Q: The target is a DUF3223 domain-containing protein from Betaproteobacteria: MGRAISITLGAHLFKIKYDLIRFIREVVDRYQVGDYLNAEDTRFCMTLFESHSNYPDKLAPGVARIQLLIQEKGSRGFQIHKLDGTSGNISWTDCVNNRE

The starting binder is a nanobody, numbered sequentially along its chain: QVQLVESGGGLVQAGDSLTLSCAASGRTSNIFANGWFRQHPGKEREFVASIEWDNGLTYYADSVKGRFTISRDDVKNMVYLQMNSLKPEDTAVYYCAAVVLSDGTRRDNYKIYWGQGTQVTVSS

Co-folded model of the target and the binder:
Amino acid sequence: MGRAISITLGAHLFKIKYDLIRFIREVVDRYQVGDYLNAEDTRFCMTLFESHSNYPDKLAPGVARIQLLIQEKGSRGFQIHKLDGTSGNISWTDCVNNRE
Amino acid sequence: QVQLVESGGGLVQAGDSLTLSCAASGRTSNIFANGWFRQHPGKEREFVASIEWDNGLTYYADSVKGRFTISRDDVKNMVYLQMNSLKPEDTAVYYCAAVVLSDGTRRDNYKIYWGQGTQVTVSS
Repeated sequence: MGRAISITLGAHLFKIKYDLIRFIREVVDRYQVGDYLNAEDTRFCMTLFESHSNYPDKLAPGVARIQLLIQEKGSRGFQIHKLDGTSGNISWTDCVNNRE
Repeated sequence: QVQLVESGGGLVQAGDSLTLSCAASGRTSNIFANGWFRQHPGKEREFVASIEWDNGLTYYADSVKGRFTISRDDVKNMVYLQMNSLKPEDTAVYYCAAVVLSDGTRRDNYKIYWGQGTQVTVSS
């Protein structure tokens, strides 16, 4: 059981979780593996990542850019590249589920 | 194109405070984040502090946490680094940086712009 929760991410309002998931998948589908997200999609993802269970530490010491890569289980997901030259994976599924 | 100019460096005593300023000009609307980095003599440039423009979130290197504060003035296109309780090990050239996501290709849509650097020297 869950409540419908309105979510504003950037210029987008999502009235139910399914619409948010569909939009994220559309973002992912715009890119090939290895592509970096454009500025608009990067800004969207940054607002989405505010819902991550380890926010803000997951993003430390700051995001420079976001890349679409293959995750450990073979799904397509986001790699964040950080200002100190390090990188790491970030789960958008965690971001969606942590909003409950 | 973004141009960055640092100011405010100088010679100070251990324990003093100093404020660095970074003026941004050009196509500043595309800046995604600003940062301060420093380079000690003979060492690689290292991260000091950053601020993200959209959410205002700040990050600090462990060596400066609690002593340094990054801030910005969006109207003046200024970024500041307030440095308190300075130590001799803070001696370095300090660089302002701006991260810009460009409208280039999806394989090359990222650029960091750097200022010229400003020397901070902290004597014991």

Every structure and binding outcome here is computed rather than measured.

Could the binder swaps Phe32→Asn in CDR1 and Arg107→His in CDR3 boost binding?

A: No, predicted binding falls sharply. In the starting design, our template, Phe32 rests against the target's Thr42, Met46 and Val63, while Arg107 hydrogen-bonds to the target's Gly34 backbone and forms a salt bridge with its Asp35. The variant cannot be placed reliably, and the effects of the two swaps cannot be separated.

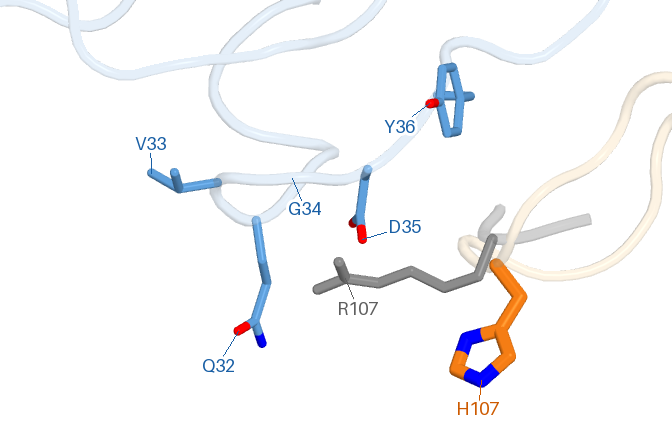
Arg107→His near target Gly34 and Asp35, with the old side chain gray, the new one orange and target residues blue. These views use one predicted model apiece and draw its polar contacts as dashes; the text counts only contacts that most of the models share.

Q: What is the binding consequence of Phe32→Met alone?

A: Greatly reduced binding is predicted, so the template stays. No dependable bound arrangement emerges. Methionine is also hydrophobic, which suggests that the target patch around Thr42 and Met46 needs the shape of a flat, rigid ring as well.

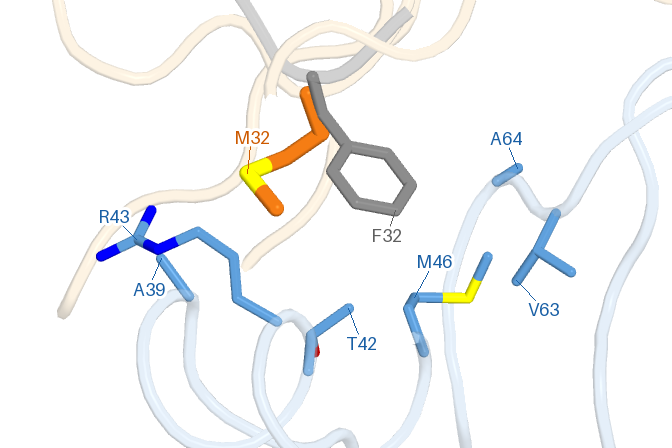
Phe32→Met beside target Thr42, Met46 and Val63.

Q: Do Ile31→Leu in CDR1 and Ser50→Pro in CDR2 make it bind better?

A: No, it is expected to bind far worse, and neither is kept. Binder Ile31 only grazes target Arg43, whereas Ser50 hydrogen-bonds to the backbone of target Pro61. Proline lacks the hydroxyl and could distort the strand, but with two swaps and no trustworthy pose, that remains an inference.

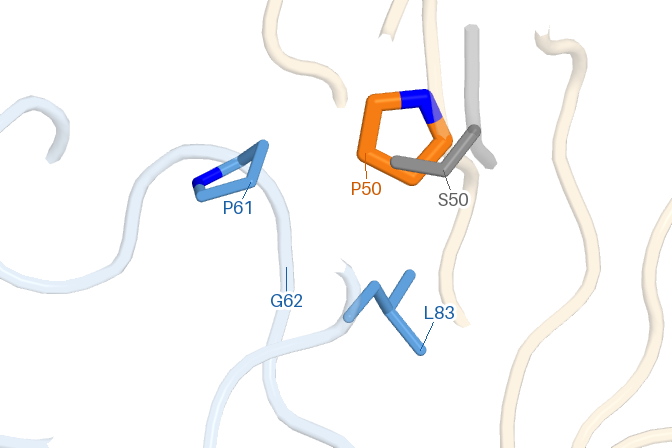
Ser50→Pro near target Pro61, Gly62 and Leu83.

Q: Does the Ala33→Leu variant, in CDR1, lose affinity?

A: No, it gains predicted affinity and becomes the template. Alanine makes no lasting contact, while leucine reaches target Gly62 and Leu83, apparently filling spare hydrophobic space. Binder framework residue Phe47 now meets that same Leu83, and binder Asn55 gains a hydrogen bond to target Glu50, although binder Glu52 loses its bond to the target's Val63 backbone.

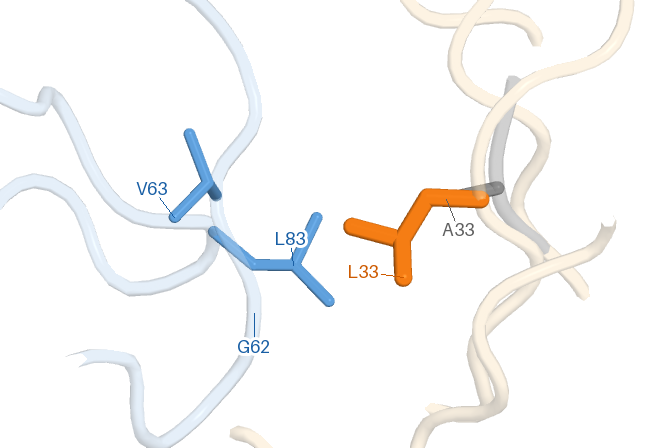
Ala33→Leu with target Gly62, Val63 and Leu83.

Q: Could Ser50→Arg strengthen binding?

A: No, modelled binding drops steeply, and serine stays. The variant has no convincing docked position. A long, charged arginine probably cannot fit where the small serine bonds to the backbone of target Pro61.

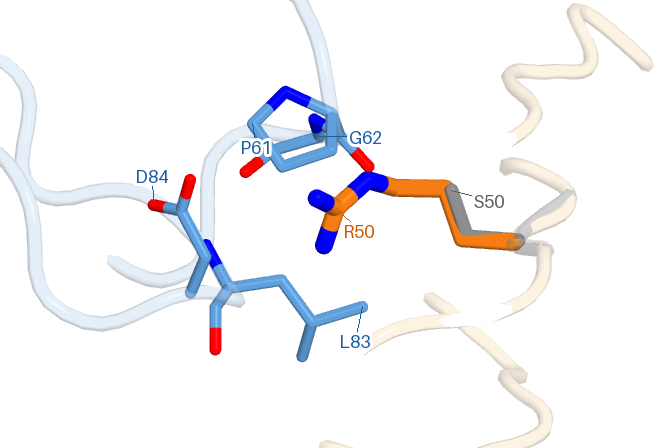
Ser50→Arg, overlaid on the earlier design's pose, near target Pro61, Leu83 and Asp84.

Q: Summarise the effect of Phe32→Met together with Tyr59→Asp in CDR2.

A: Much weaker predicted binding, so both are dropped. In the template, Phe32 covers Thr42, Arg43 and Met46 on a target helix, and Tyr59 lies along the target from Leu59 to Gly62. The new contacts are uncertain, but removing both rings plausibly strips away two packing surfaces.

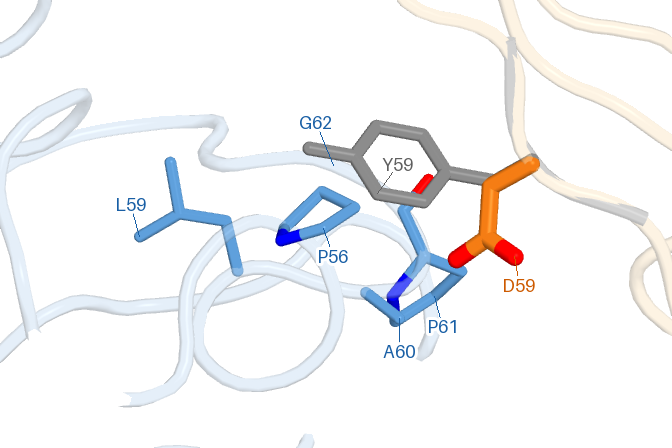
Tyr59→Asp, overlaid on the earlier design's pose, beside target Leu59, Ala60 and Pro61.

Q: Quick question: do Leu33→Val and the CDR2 swap Asp54→Ile improve binding?

A: No, computed binding is worse, and the template holds. The shorter valine keeps target Leu83 but misses Gly62. Binder position 54 trades a salt bridge with target Arg43 for packing against that residue and Met46. Binder Phe37 also leaves target Leu83, and the binder's Asn55 hydrogen bond disappears as its Glu52 bond returns. Neither swap can be blamed alone.

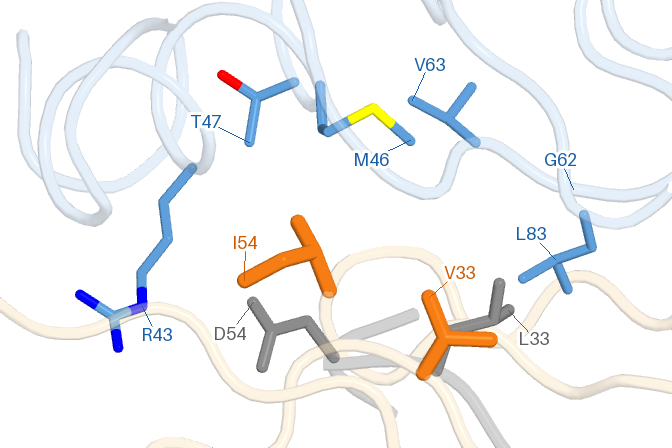
Leu33→Val and Asp54→Ile with target Arg43, Met46, Gly62 and Leu83.

Q: Is affinity lost with Glu52→Gln and Tyr59→Trp, both in CDR2?

A: No, predicted affinity rises, and both enter the template. Binder Glu52 only skims target Met46 and Leu59. Glutamine packs against target Met46 and Val63 and hydrogen-bonds to the latter's backbone, perhaps because a neutral amide is easier to bury and can donate a bond. Tryptophan spreads a larger ring over the same stretch as tyrosine. Binder Phe32 also gains target Val63 and Ala64, while binder Asn55 loses its hydrogen bond.

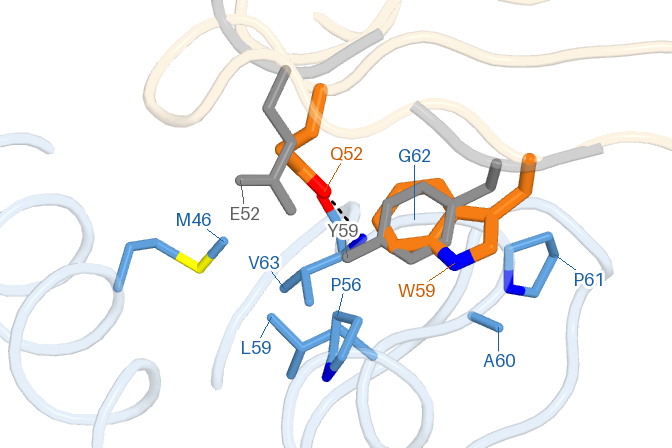
Tyr59→Trp and Glu52→Gln with target Met46, Leu59, Pro61 and Val63.

Q: Could Ser50→Ile boost binding?

A: No, it is predicted to reduce binding and is not kept. Isoleucine gives up the hydrogen bond to target Pro61 and leans on target Leu83, which gains binder Val99 and Ile112 as neighbours but loses binder Phe47. The added hydrophobic contact seems not to repay the lost bond.

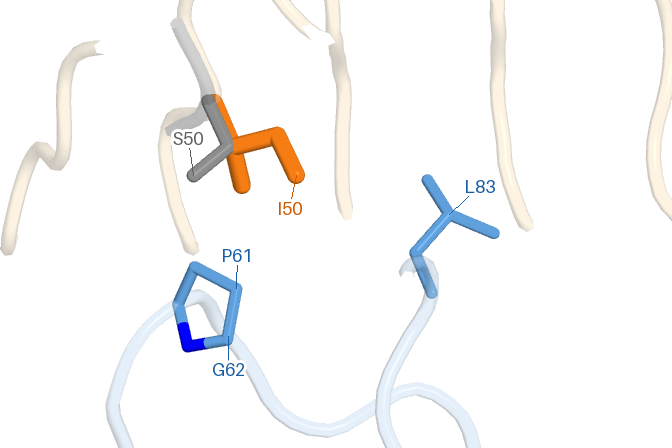
Ser50→Ile near target Pro61, Gly62 and Leu83.

Q: What do Asp54→Val and Arg107→Pro mean for binding?

A: Enhanced binding is predicted, making this the template. Binder position 54 exchanges its salt bridge to target Arg43 for nonpolar contact with target Met46. Binder position 107 hardly meets the target before or after, though proline might stiffen CDR3. This step does not show which swap earns the gain.

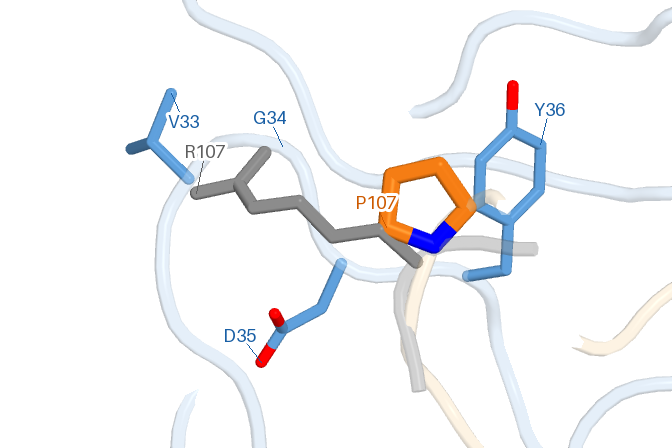
Arg107→Pro near target Gly34, Asp35 and Tyr36.

Q: Does it bind better with Trp59→Tyr and the CDR3 swap Asp108→Gly?

A: No, it is modelled to bind worse, so the template is unchanged. Tyrosine keeps the same packing partners and adds a hydrogen bond to the target's Pro56 backbone, while glycine bonds backbone to backbone with target Tyr36. Those gains do not explain the decline. Possible costs are the smaller ring, a looser loop, and binder Arg106 approaching the like-charged target Arg30.

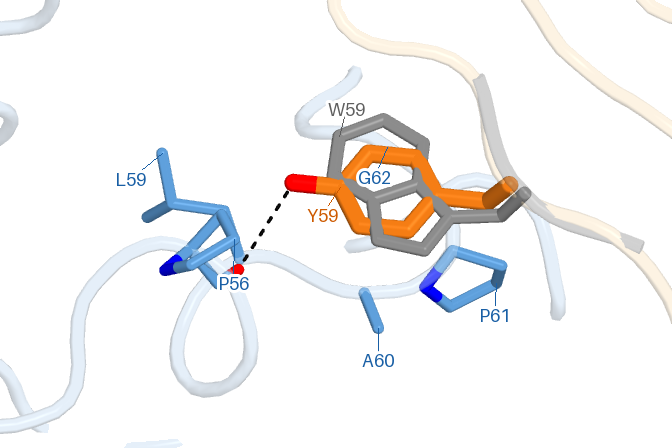
Trp59→Tyr beside target Pro56, Leu59 and Pro61.

Q: Do Val54→Leu and the CDR3 swap Asp103→Glu cost affinity?

A: No, predicted affinity is about the same, and the template stands. Leucine retains target Met46 and adds Arg43 without evident benefit. Either acid at binder position 103 merely brushes target Asn38 and Ala39.

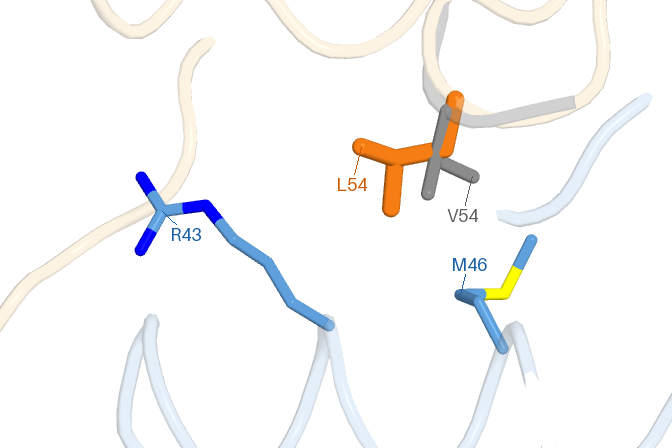
Val54→Leu beside target Arg43 and Met46.

Q: Could Phe32→Asn with Trp59→Tyr tighten binding?

A: No, weaker binding is expected, and neither carries forward. Asparagine replaces the ring's packing with hydrogen bonds to the target backbone at Val63 and Ala64. Tyrosine adds others at target Pro56 and Ala60, and binder Asn55 bonds to target Glu50 and Tyr55. Broad aromatic contact seems worth more here, perhaps because polar groups must shed water to form such bonds.

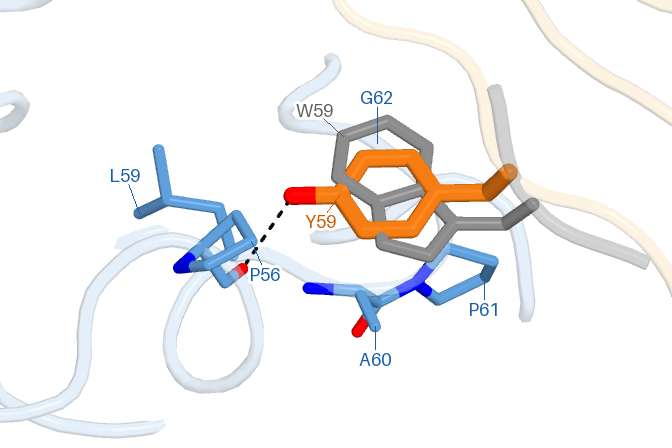
Trp59→Tyr with target Pro56, Ala60 and Pro61.

Q: Summarise the consequence of Pro107→Arg and Tyr110→Lys, both in CDR3.

A: Essentially unaltered binding is predicted, so the template remains. Arginine, like proline, stays at the fringe of target Gly34 and Tyr36. Lysine keeps tyrosine's contact with target Arg65 but not Tyr36, and binder Phe32 slips off target Ala64. Those lost contacts appear dispensable in this setting.

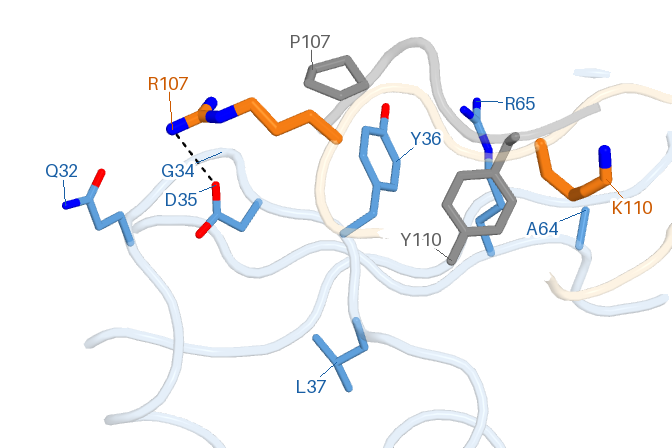
Tyr110→Lys and Pro107→Arg with target Gly34, Tyr36 and Arg65.

Q: Quick question: do Asn30→Phe in CDR1 and Leu101→Val in CDR3 help binding?

A: No, computed binding goes down, and both are set aside. Phenylalanine forfeits asparagine's hydrogen bond to target Arg43 and finds no stable partner. Leucine spans Ala39, Thr42 and Arg43 on the target helix, whereas valine reaches only Ala39. Either loss could account for the result.

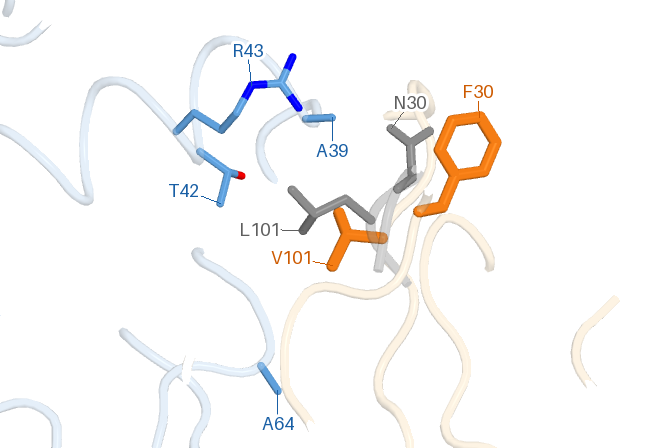
Leu101→Val and Asn30→Phe with target Ala39, Thr42 and Arg43.

Q: Does the variant with Leu33→Val and Val54→Ile lose affinity?

A: No, modelled affinity is roughly preserved, though the template stays. Binder Val33 holds target Leu83 but loses Gly62 and Ala64, and binder Phe47 parts from that Leu83. Binder Ile54 touches target Arg43 as well as Met46. The changes may offset each other, or both may be minor.

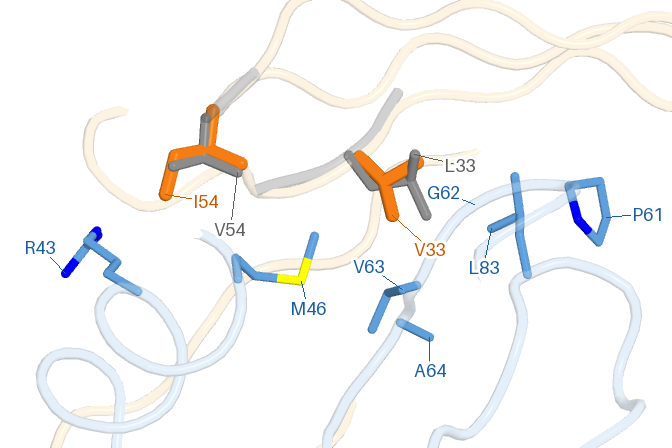
Leu33→Val and Val54→Ile with target Arg43, Met46, Ala64 and Leu83.

Q: Could Ser50→Arg paired with Trp59→Tyr boost binding?

A: No, a large loss is predicted, and neither is adopted. No reliable complex shows what replaces serine's bond to target Pro61 or tryptophan's packing nearby. Arginine is the likelier cause, since it does similar damage alone in an earlier step.

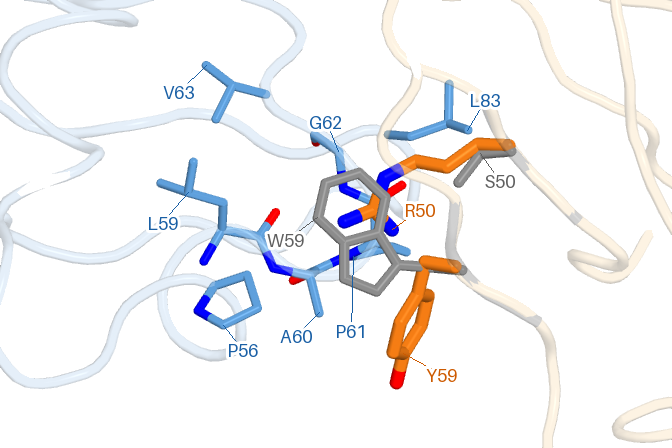
Trp59→Tyr and Ser50→Arg, overlaid on the earlier design's pose, near target Leu59, Pro61 and Leu83.

Q: What is the binding consequence of Phe32→Val with Tyr110→Asn?

A: Reduced predicted binding, so the template is kept. Valine loses the ring's hold on target Thr42, Met46, Val63 and Ala64, and asparagine loses target Tyr36 and Arg65. Neither smaller side chain finds a steady contact. Binder Gln52 and Val54 also lose some packing, which a new hydrogen bond from binder Asn55 to target Tyr55 apparently cannot offset.

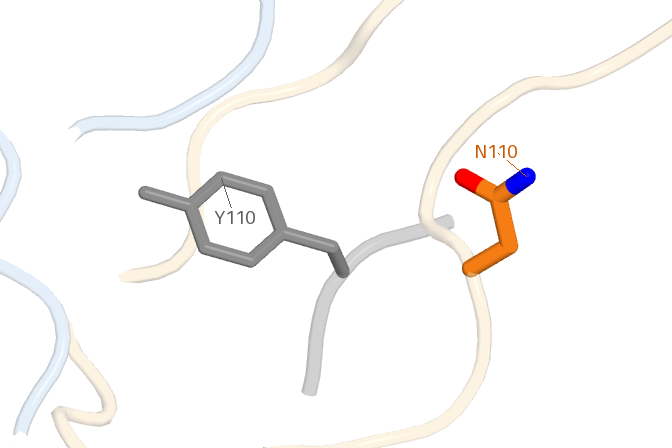
Tyr110→Asn, with the old binder overlaid on the new pose and no target residue close enough to draw.

Q: Which design is best overall?

A: The template carrying Ala33→Leu, Glu52→Gln, Asp54→Val, Tyr59→Trp and Arg107→Pro is predicted to bind far better than the start, with a confidently modelled interface. Its sequence is: QVQLVESGGGLVQAGDSLTLSCAASGRTSNIFLNGWFRQHPGKEREFVASIQWVNGLTWYADSVKGRFTISRDDVKNMVYLQMNSLKPEDTAVYYCAAVVLSDGTRPDNYKIYWGQGTQVTVSS

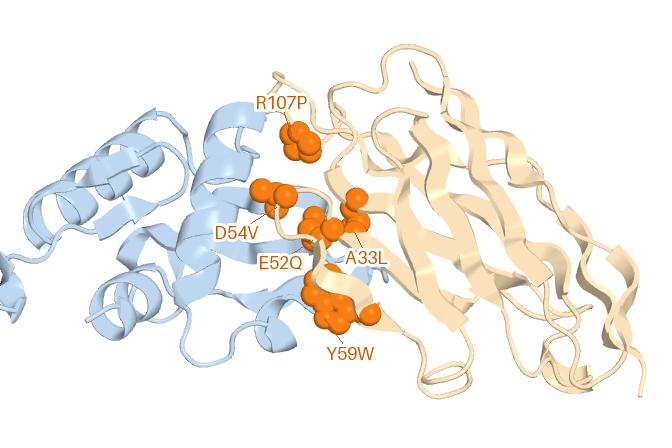
The final complex, with the target pale blue, the binder pale orange and side chains that differ from the start as orange spheres.

Q: What does this target want from a binder?

A: The predictions favor close, largely nonpolar packing over the target's helix from Ala39 to Met46, its stretch from Leu59 to Ala64, and its Leu83. On the binder, that means an aromatic Phe32 and a leucine at 33, alongside a small Ser50 that bonds to the target backbone. Single swaps support all three.

Paired swaps suggest a neutral Gln52, a broad Trp59 and an aliphatic residue at 54, and argue for keeping Asn30 and Leu101. Binder positions 103 and 107 look tolerant, and 110 accepts lysine in the pairing tried.

The predictions disfavor removing the ring at 32, putting bulk or proline at 50, and trading aromatic surface for extra hydrogen bonds.